The starting design was an antibody Fv with no well-defined binding pose on its target, a BON domain-containing protein (possibly just one domain of it). All structures and binding effects here are computed and would need checking at the bench.

Target: MRYEIRIEGHLSETLAKAFPELGHVVMSGQTVLFGPVVDEAHLYGLLARCQSLGLRVVEMRQLPD

Starting Fv: VH: QVQLVQSGAEVKKPGSSVKVSCKASGGKDIYSTTSWVRQAPGQGLEWMGWIFSIFGETNYAQKFQGRVIITADESSNTAYMELNSLKSEDTAVYYCAKSILKREDGVISILLGLFIIWGQGTMVTVSS VL: DIVLTQTPLSLPVSLGDQASISCRSSQSLLYDDGSNGLHWYLQKPGQSPKLLIYKASNRASGVPDRFSGSGSGTDFTLKISRVEAEDLGVYFCSQGYDVDSVTFGAGTKLELK

Computed backbone of the complex, before any changes:
Amino acid sequence: MRYEIRIEGHLSETLAKAFPELGHVVMSGQTVLFGPVVDEAHLYGLLARCQSLGLRVVEMRQLPD
Amino acid sequence: QVQLVQSGAEVKKPGSSVKVSCKASGGKDIYSTTSWVRQAPGQGLEWMGWIFSIFGETNYAQKFQGRVIITADESSNTAYMELNSLKSEDTAVYYCAKSILKREDGVISILLGLFIIWGQGTMVTVSS
Amino acid sequence: DIVLTQTPLSLPVSLGDQASISCRSSQSLLYDDGSNGLHWYLQKPGQSPKLLIYKASNRASGVPDRFSGSGSGTDFTLKISRVEAEDLGVYFCSQGYDVDSVTFGAGTKLELK
């Protein structure tokens, strides 16, 4: 499974440090985490990490293969 | 290791259109992103737009809005730039470029305003 | 649009010289995480541009350590500690801070005296 998590802000260095297992893309006003997610527990763990770091998650979705 | 190969040079009349292709080889680009930059003879670089095909998102420089169409065909790993209503000032070398950076720590970064891999360029000449 | 002003526009050198190229931005290019959306490219005669430095100070893969970038906000510098013949060409700065309106400096031609 692959997912994207859209986070408000220009945060590429912050997200590279906090999510070394994911890629990222800087877009207008947002930084998007993307990559493989092993199972639902991994996905919930990623969102919990976002919350614990005070990141403003705007959108999350499953990516097509 | 990814390489970008562009279509050949073109000579066009004013008022016509051109469509330049850019094929990625040497690896599958699952996050297909392509930017287009042009360079008039003896001039600097001018950004035209980008496509981020996994999100279905495009963005065009204001100067080209309404004249440029950027598309991608993921099955062939090929992006296209079409420029309509050609004028003599559109004579330029047209480059495609990709923004994927594989960092030393293994993180994949896509920085849409950063051009890491460039095609060889396509000369488009617009003359009467 | 963010305007990038490069100085000088032409930089004659002898091989082995130190070279320094300035890029000034009409707006701050500083991101919230302390990085800058300013990049440097070299275009050698008859070639496509190649990335040298990204985010103001990071060397791209395969770029020799004689190239260094510095600066933050609005003022940026590219330095070459010892110019070699393969370094000749046109250097462009570019900002990727505004991904909706990417812009380039006018270029600096590094050439032999």
């Amino acid at each position: 499974m692959r997912y994207e998590i859209r986070i408000e802000g220009h945060l590429s260095e912050t997200l590279a440090k906090a999510f070394p297992e994911l890629g990222h893309v800087v877009m207008s006003g947002q930084t998007v985490l993307f990559g493989p997610v092993v199972d639902e527990a991994h996905l919930y763990g990623l969102l919990a990490r976002c919350q614990s770091l005070g990141l403003r998650v705007v959108e999350m979705r499953q990516l097509p293969d | 290791q990814v390489q970008l190969v562009q279509s050949g040079a073109e000579v066009k009349k004013p008022g016509s259109s051109v469509k330049v292709s850019c094929k990625a080889s040497g690896g599958k680009d699952i996050y297909s992103t392509t930017s287009w930059v042009r360079q008039a003879p003896g001039q600097g670089l001018e950004w035209m737009g980008w496509i981020f095909s996994i999100f279905g998102e495009t963005n065009y420089a204001q100067k080209f809005q309404g004249r440029v169409i950027i598309t991608a065909d993921e099955s062939s790993n090929t992006a296209y730039m079409e420029l309509n209503s050609l004028k003599s000032e559109d004579t330029a070398v047209y480059y495609c470029a990709k923004s994927i950076l594989k960092r030393e720590d293994g993180v994949i970064s896509i920085l849409l305003g950063l051009f890491i891999i460039w095609g060889q360029g396509t000369m488009v000449t617009v003359s009467s | 649009d963010i305007v990038l002003t490069q100085t000088p526009l032409s930089l004659p050198v002898s091989l082995g010289d130190q070279a320094s190229i300035s890029c000034r931005s009409s707006q701050s290019l500083l991101y919230d995480d302390g990085s800058n959306g300013l990049h440097w490219y070299l275009q050698k005669p008859g070639q496509s541009p190649k990335l040298l430095i990204y985010k103001a100070s990071n060397r791209a893969s395969g770029v020799p350590d004689r190239f260094s970038g510095s600066g933050s906000g609005t003022d940026f510098t590219l330095k070459i500690s010892r110019v070699e013949a393969e370094d000749l060409g046109v250097y462009f700065c570019s900002q990727g801070y505004d991904v909706d309106s990417v812009t380039f400096g006018a270029g600096t031609k590094l050439e032999l005296k």

Binder residues are marked HC (heavy chain) or LC (light chain), and unmarked residues are the target's. Numbering is sequential along each chain.

The first variant, HC L111I in CDR-H3 with LC Y31L in CDR-L1, was predicted to be roughly neutral for binding. The Fv still had no reliable pose, so there were no contacts to compare.

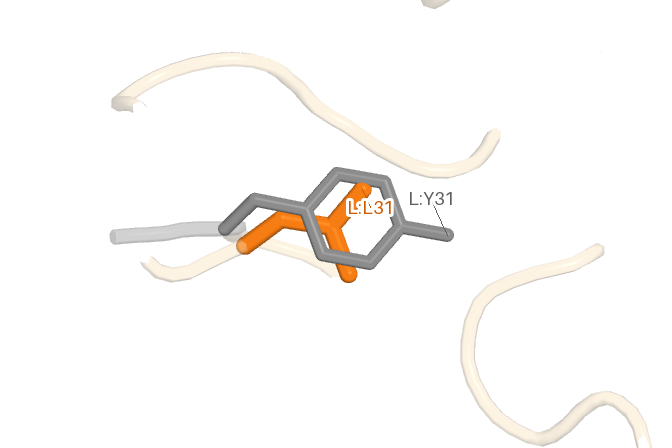
LC Y31L, with the old binder laid onto the new pose and no target residue near enough to draw; close-ups show old side chains in gray, new ones in orange and target residues in blue. These views use one predicted model apiece and draw its polar contacts as dashes; some don't hold up in repeat predictions, and the text doesn't count them.

Carrying HC L112T and LC K55S, the binder was expected to attach about as firmly as before. Small hydroxyl side chains in CDR-H3 and CDR-L2 left its placement uncertain.

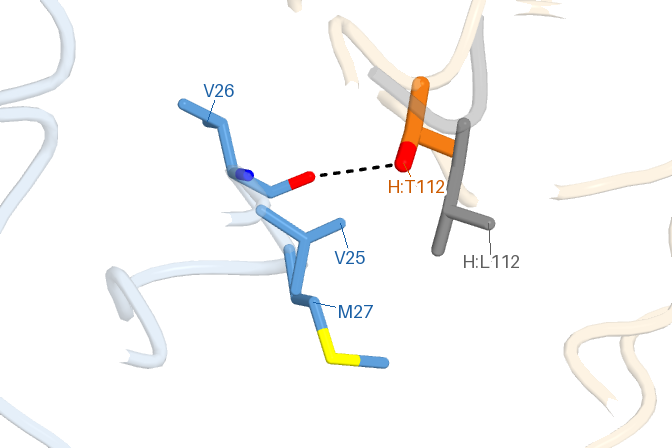
HC L112T with target V25, V26 and M27.

The sequence containing HC S109Q and LC V99I bound with much the same computed tightness. Lengthening a side chain in each CDR3 did not settle the pose.

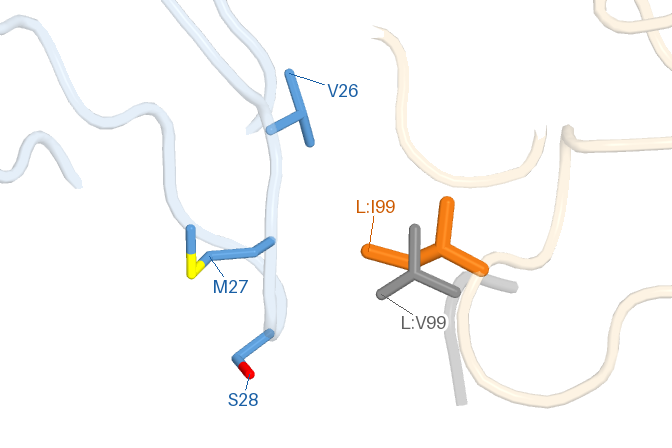
LC V99I with target V26, M27 and S28.

Compared with the working design, still the original, HC F55Y with HC R103K showed a loss of predicted affinity. One added a ring hydroxyl and the other replaced a guanidinium with an amine, but without a dependable pose the cause was unclear.

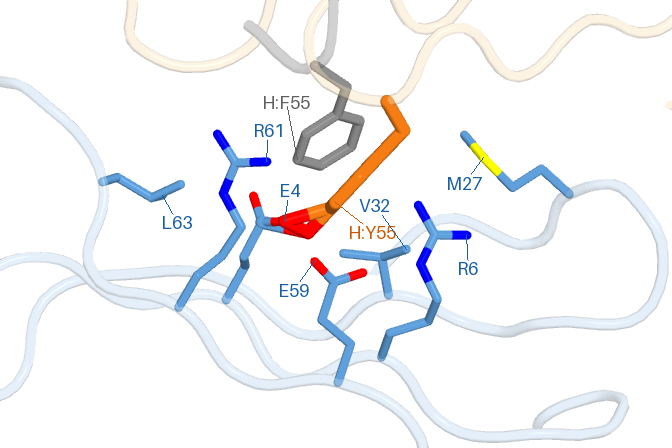
HC F55Y with target E4, R6, M27, V32, E59, R61 and L63.

LC D32Y impaired modelled binding. It replaced a small CDR-L1 acid with a bulky aromatic, though no trustworthy contacts explained the drop.

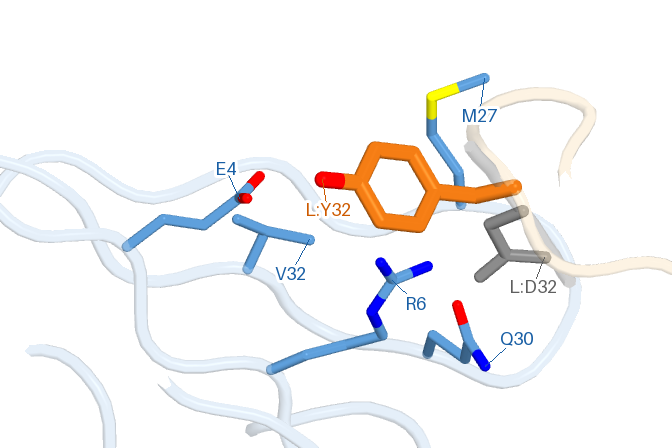
LC D32Y, with the old binder laid onto the new pose, and target E4, R6, M27, Q30 and V32.

HC Y31W and HC F55I, placed in the working design, left predicted binding about where it was. Enlarging a ring in CDR-H1 and removing one from CDR-H2 gave no clear pose.

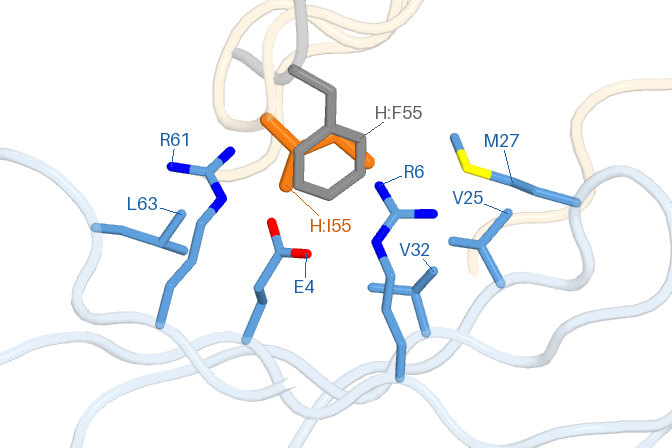
HC F55I with target E4, R6, V25, M27, V32, R61 and L63.

HC Y31V with LC Y31T was computed to be detrimental. Both tyrosines became short, branched residues, and the pose remained too uncertain to say why that hurt.

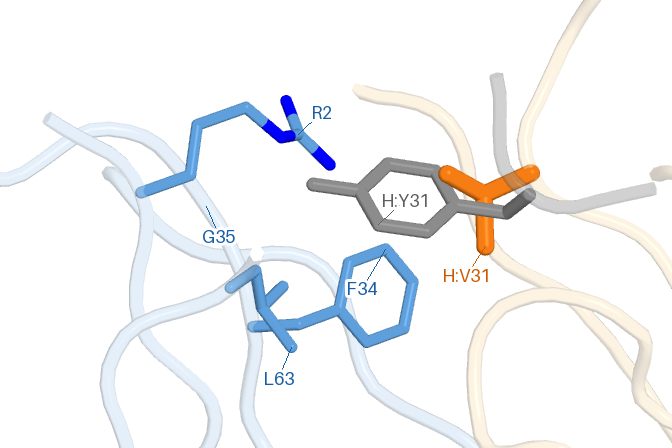
HC Y31V with target R2, F34, G35 and L63.

With HC I54N, the binder was expected to hold about as firmly as the original. A polar amide at this CDR-H2 position left the pose unresolved.

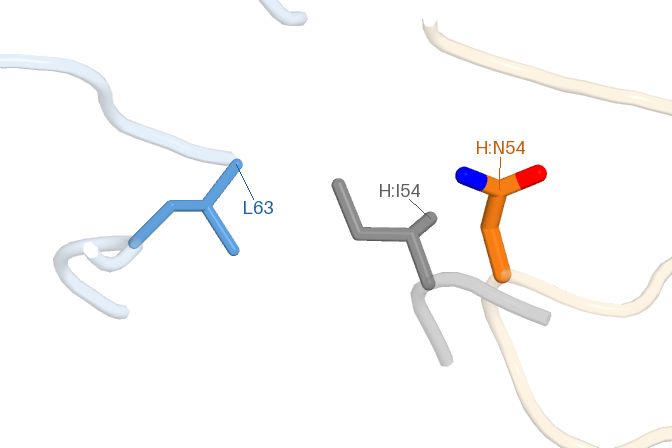
HC I54N with target L63.

The sequence containing HC I54V and HC L111K bound more tightly in the prediction and became the working design. Now there was a defined pose, with the HC V54 backbone hydrogen bonding to R61 and HC K111 forming a salt bridge with E13 on a target helix. Charge pairing may have helped, since isoleucine at HC 111 had settled nothing, but neither change was tested alone.

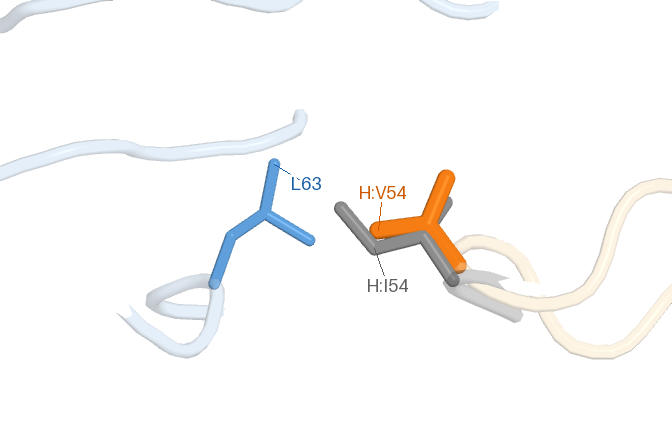
HC I54V with target L63.

Against this new working design, HC V107A with HC L112A showed a large loss of predicted affinity. HC V107 had rested against L22 and HC L112 against V25, and with two alanines the pose became unreliable again. Removing that much hydrophobic surface probably cost CDR-H3 its grip.

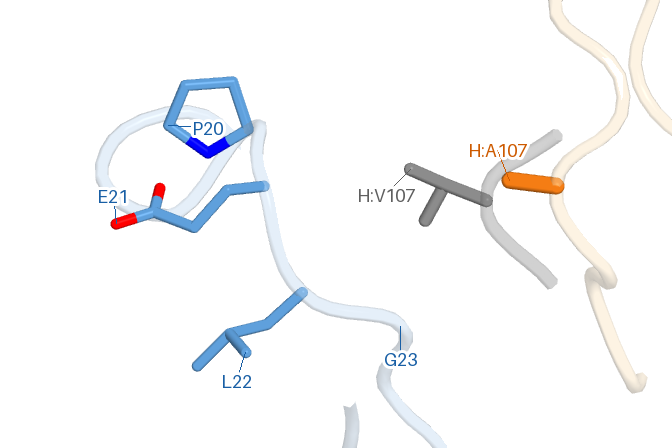
HC V107A, with the variant laid onto the earlier pose, and target P20, E21, L22 and G23.

HC V107T and HC L112P, at the same two positions, impaired computed binding. The pose survived, with the threonine touching P20 instead of L22 and the proline still against V25. HC S109 gained a hydrogen bond to H24, but HC F55 lost its backbone bond to R6 and LC D32 its packing against S12. Keeping more bulk than alanine may have limited the damage.

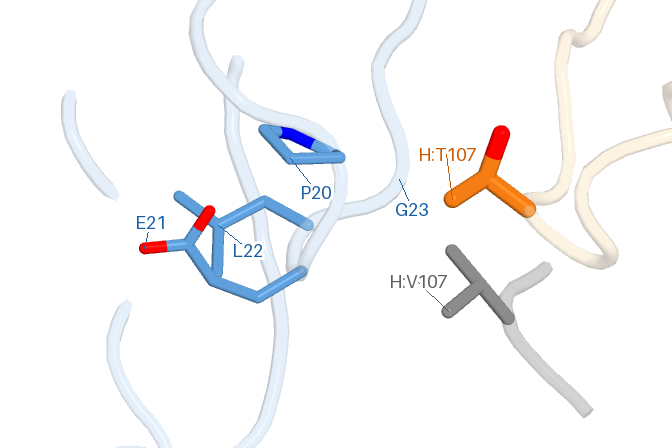
HC V107T with target P20, E21, L22 and G23.

HC I110M with LC D100S shifted predicted binding unfavorably. The methionine kept V25 and gained a backbone bond with H24, but lost the isoleucine's contact with F34. In CDR-L3, the serine gave up the aspartate's hydrogen bond and packing with S28. HC F55 also lost its bond to R6, and new contacts from HC V107 and HC I108 apparently did not compensate.

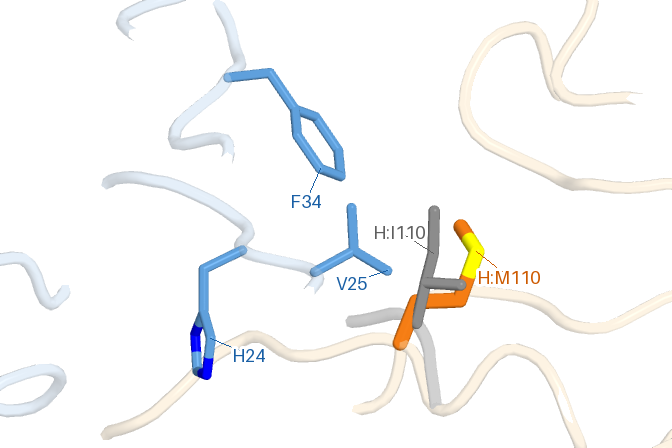
HC I110M with target H24, V25 and F34.

HC R103K with LC D32S was strongly detrimental in the model, and no reliable pose remained. The arginine had hydrogen bonded to the P20 backbone, while the aspartate had bonded to S12 and to the backbone of E13 and T14. Lysine and serine may not reproduce that geometry. HC R103K had now appeared in two weaker variants, but never alone.

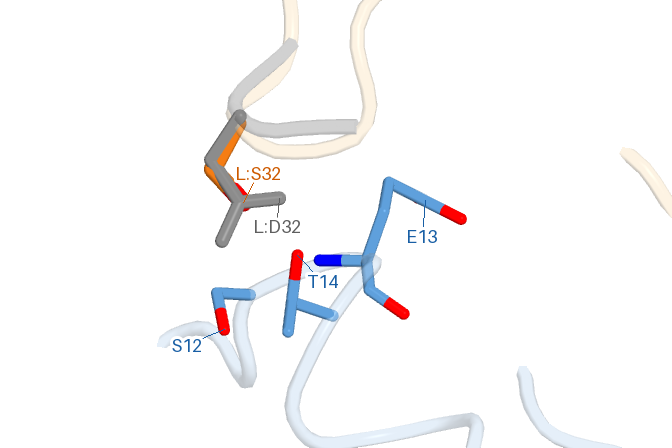
LC D32S, with the variant laid onto the earlier pose, and target S12, E13 and T14.

Carrying HC I108S and LC Y31D, the binder was predicted to attach more firmly, and both changes were kept. HC 108 traded packing against F34 for backbone hydrogen bonds with H24, and LC 31 traded packing against E13 for a hydrogen bond to H10. HC V107 also reached A16, and HC S109 lay against H24. A closer fit of CDR-H3 along the target strand may have outweighed the costs, which included losing the HC K111 salt bridge and the HC F55 bond to R6, and bringing HC D105 near the like-charged E13.

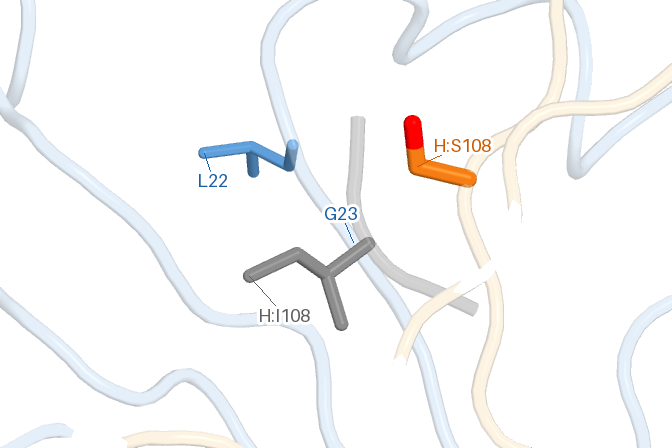
HC I108S, with the old binder laid onto the new pose, and target L22 and G23.

The sequence containing HC E57D and HC L114E had tighter computed binding and became the working design. The shorter acid at HC 57 kept the salt bridge with R6 and added packing against M27, suggesting a snugger seat for CDR-H2. HC W50 also met M27, the HC F55 bond and HC K111 bridge returned, and HC D105 moved away from E13, although LC D31 lost H10. HC 114 made no steady target contact with either side chain, so any contribution was probably indirect.

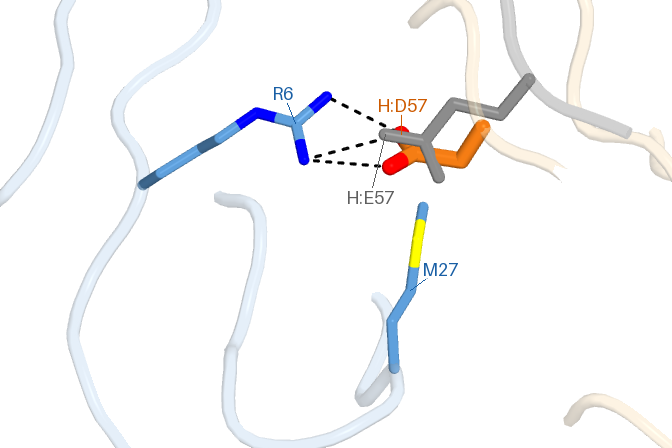
HC E57D with target R6 and M27.

Relative to that design, HC T33A showed a gain in predicted affinity and was kept. Neither residue at this CDR-H1 position touched the target consistently, and the HC K111 bridge and LC D32 packing against S12 were lost. The contacts did not explain the gain, though a smaller side chain might have let nearby loops settle.

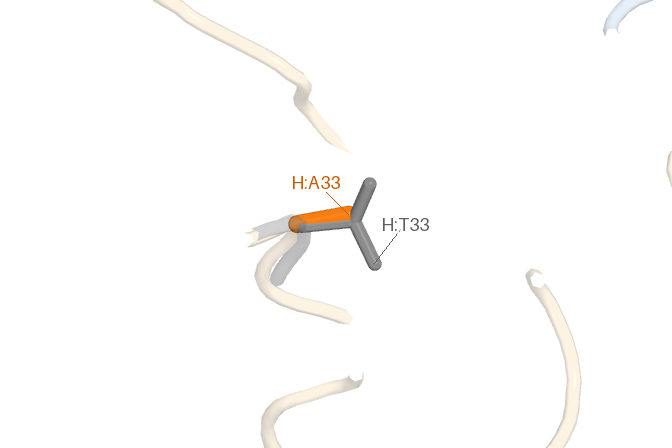
HC T33A, with no target residue near enough to draw.

HC D57N with HC I110F severely impaired modelled binding. The asparagine still touched M27, but offered R6 a neutral hydrogen bond in place of a salt bridge. The phenylalanine lost the backbone bond with H24 and the packing against V25 and F34, perhaps because the ring was too bulky. The HC V107 contact with A16 and LC D100 packing against S28 went too, and LC D31 approached the like-charged E13. The HC K111 bridge returned without rescuing the variant.

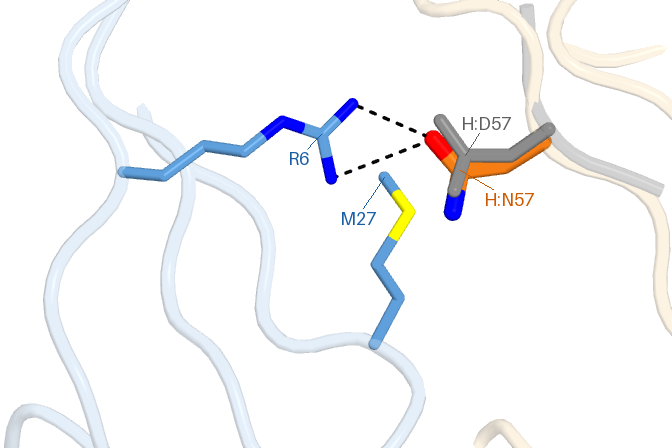
HC D57N with target R6 and M27.

The best design overall carried HC T33A, I54V, E57D, I108S, L111K and L114E, plus LC Y31D. It had a well-defined modelled interface and far better predicted binding than the start.

Final Fv: VH: QVQLVQSGAEVKKPGSSVKVSCKASGGKDIYSATSWVRQAPGQGLEWMGWIFSVFGDTNYAQKFQGRVIITADESSNTAYMELNSLKSEDTAVYYCAKSILKREDGVSSIKLGEFIIWGQGTMVTVSS VL: DIVLTQTPLSLPVSLGDQASISCRSSQSLLDDDGSNGLHWYLQKPGQSPKLLIYKASNRASGVPDRFSGSGSGTDFTLKISRVEAEDLGVYFCSQGYDVDSVTFGAGTKLELK

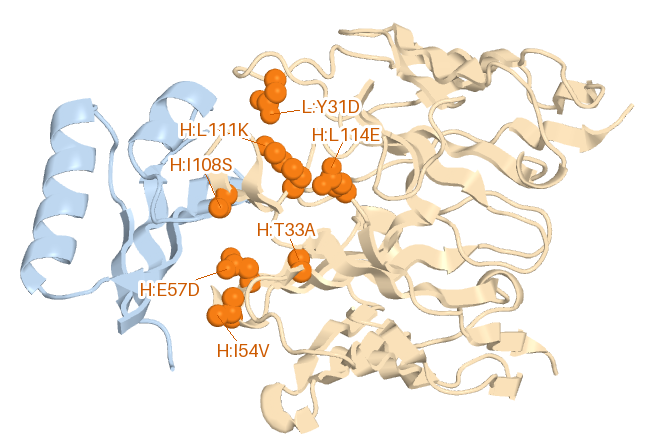
The final complex, with the target pale blue, the binder pale orange and side chains that differ from the start as orange spheres.

For this target, the predictions favored hydrophobic cover over the strand surface around V25, M27, V32 and F34. Aromatics at HC Y31, W50, F52 and F55 supplied much of it, with HC F55 reaching the most widely. Aliphatic HC L101, I110 and L112 added to it, while HC V107 lay against the helix at A16 and K17. Alongside that packing, CDR-H3 bonded to H24 through the backbones of HC S108 and I110.

Around the rim, the favored residues were short acids at HC 57 for R6, LC 31 for H10 and LC 100 for S28, and arginine at HC 103 for the P20 backbone. The HC K111 bridge to E13 came and went and looked dispensable, and LC D33 remained near E13 as a possible source of repulsion.

The predictions argued against trimming HC 107 and 112 together, putting methionine or phenylalanine at HC 110, neutralizing HC D57, LC D32 or LC D100, and swapping HC R103 for lysine. Most of those warnings came from paired changes, so single substitutions would be needed to tell which mattered.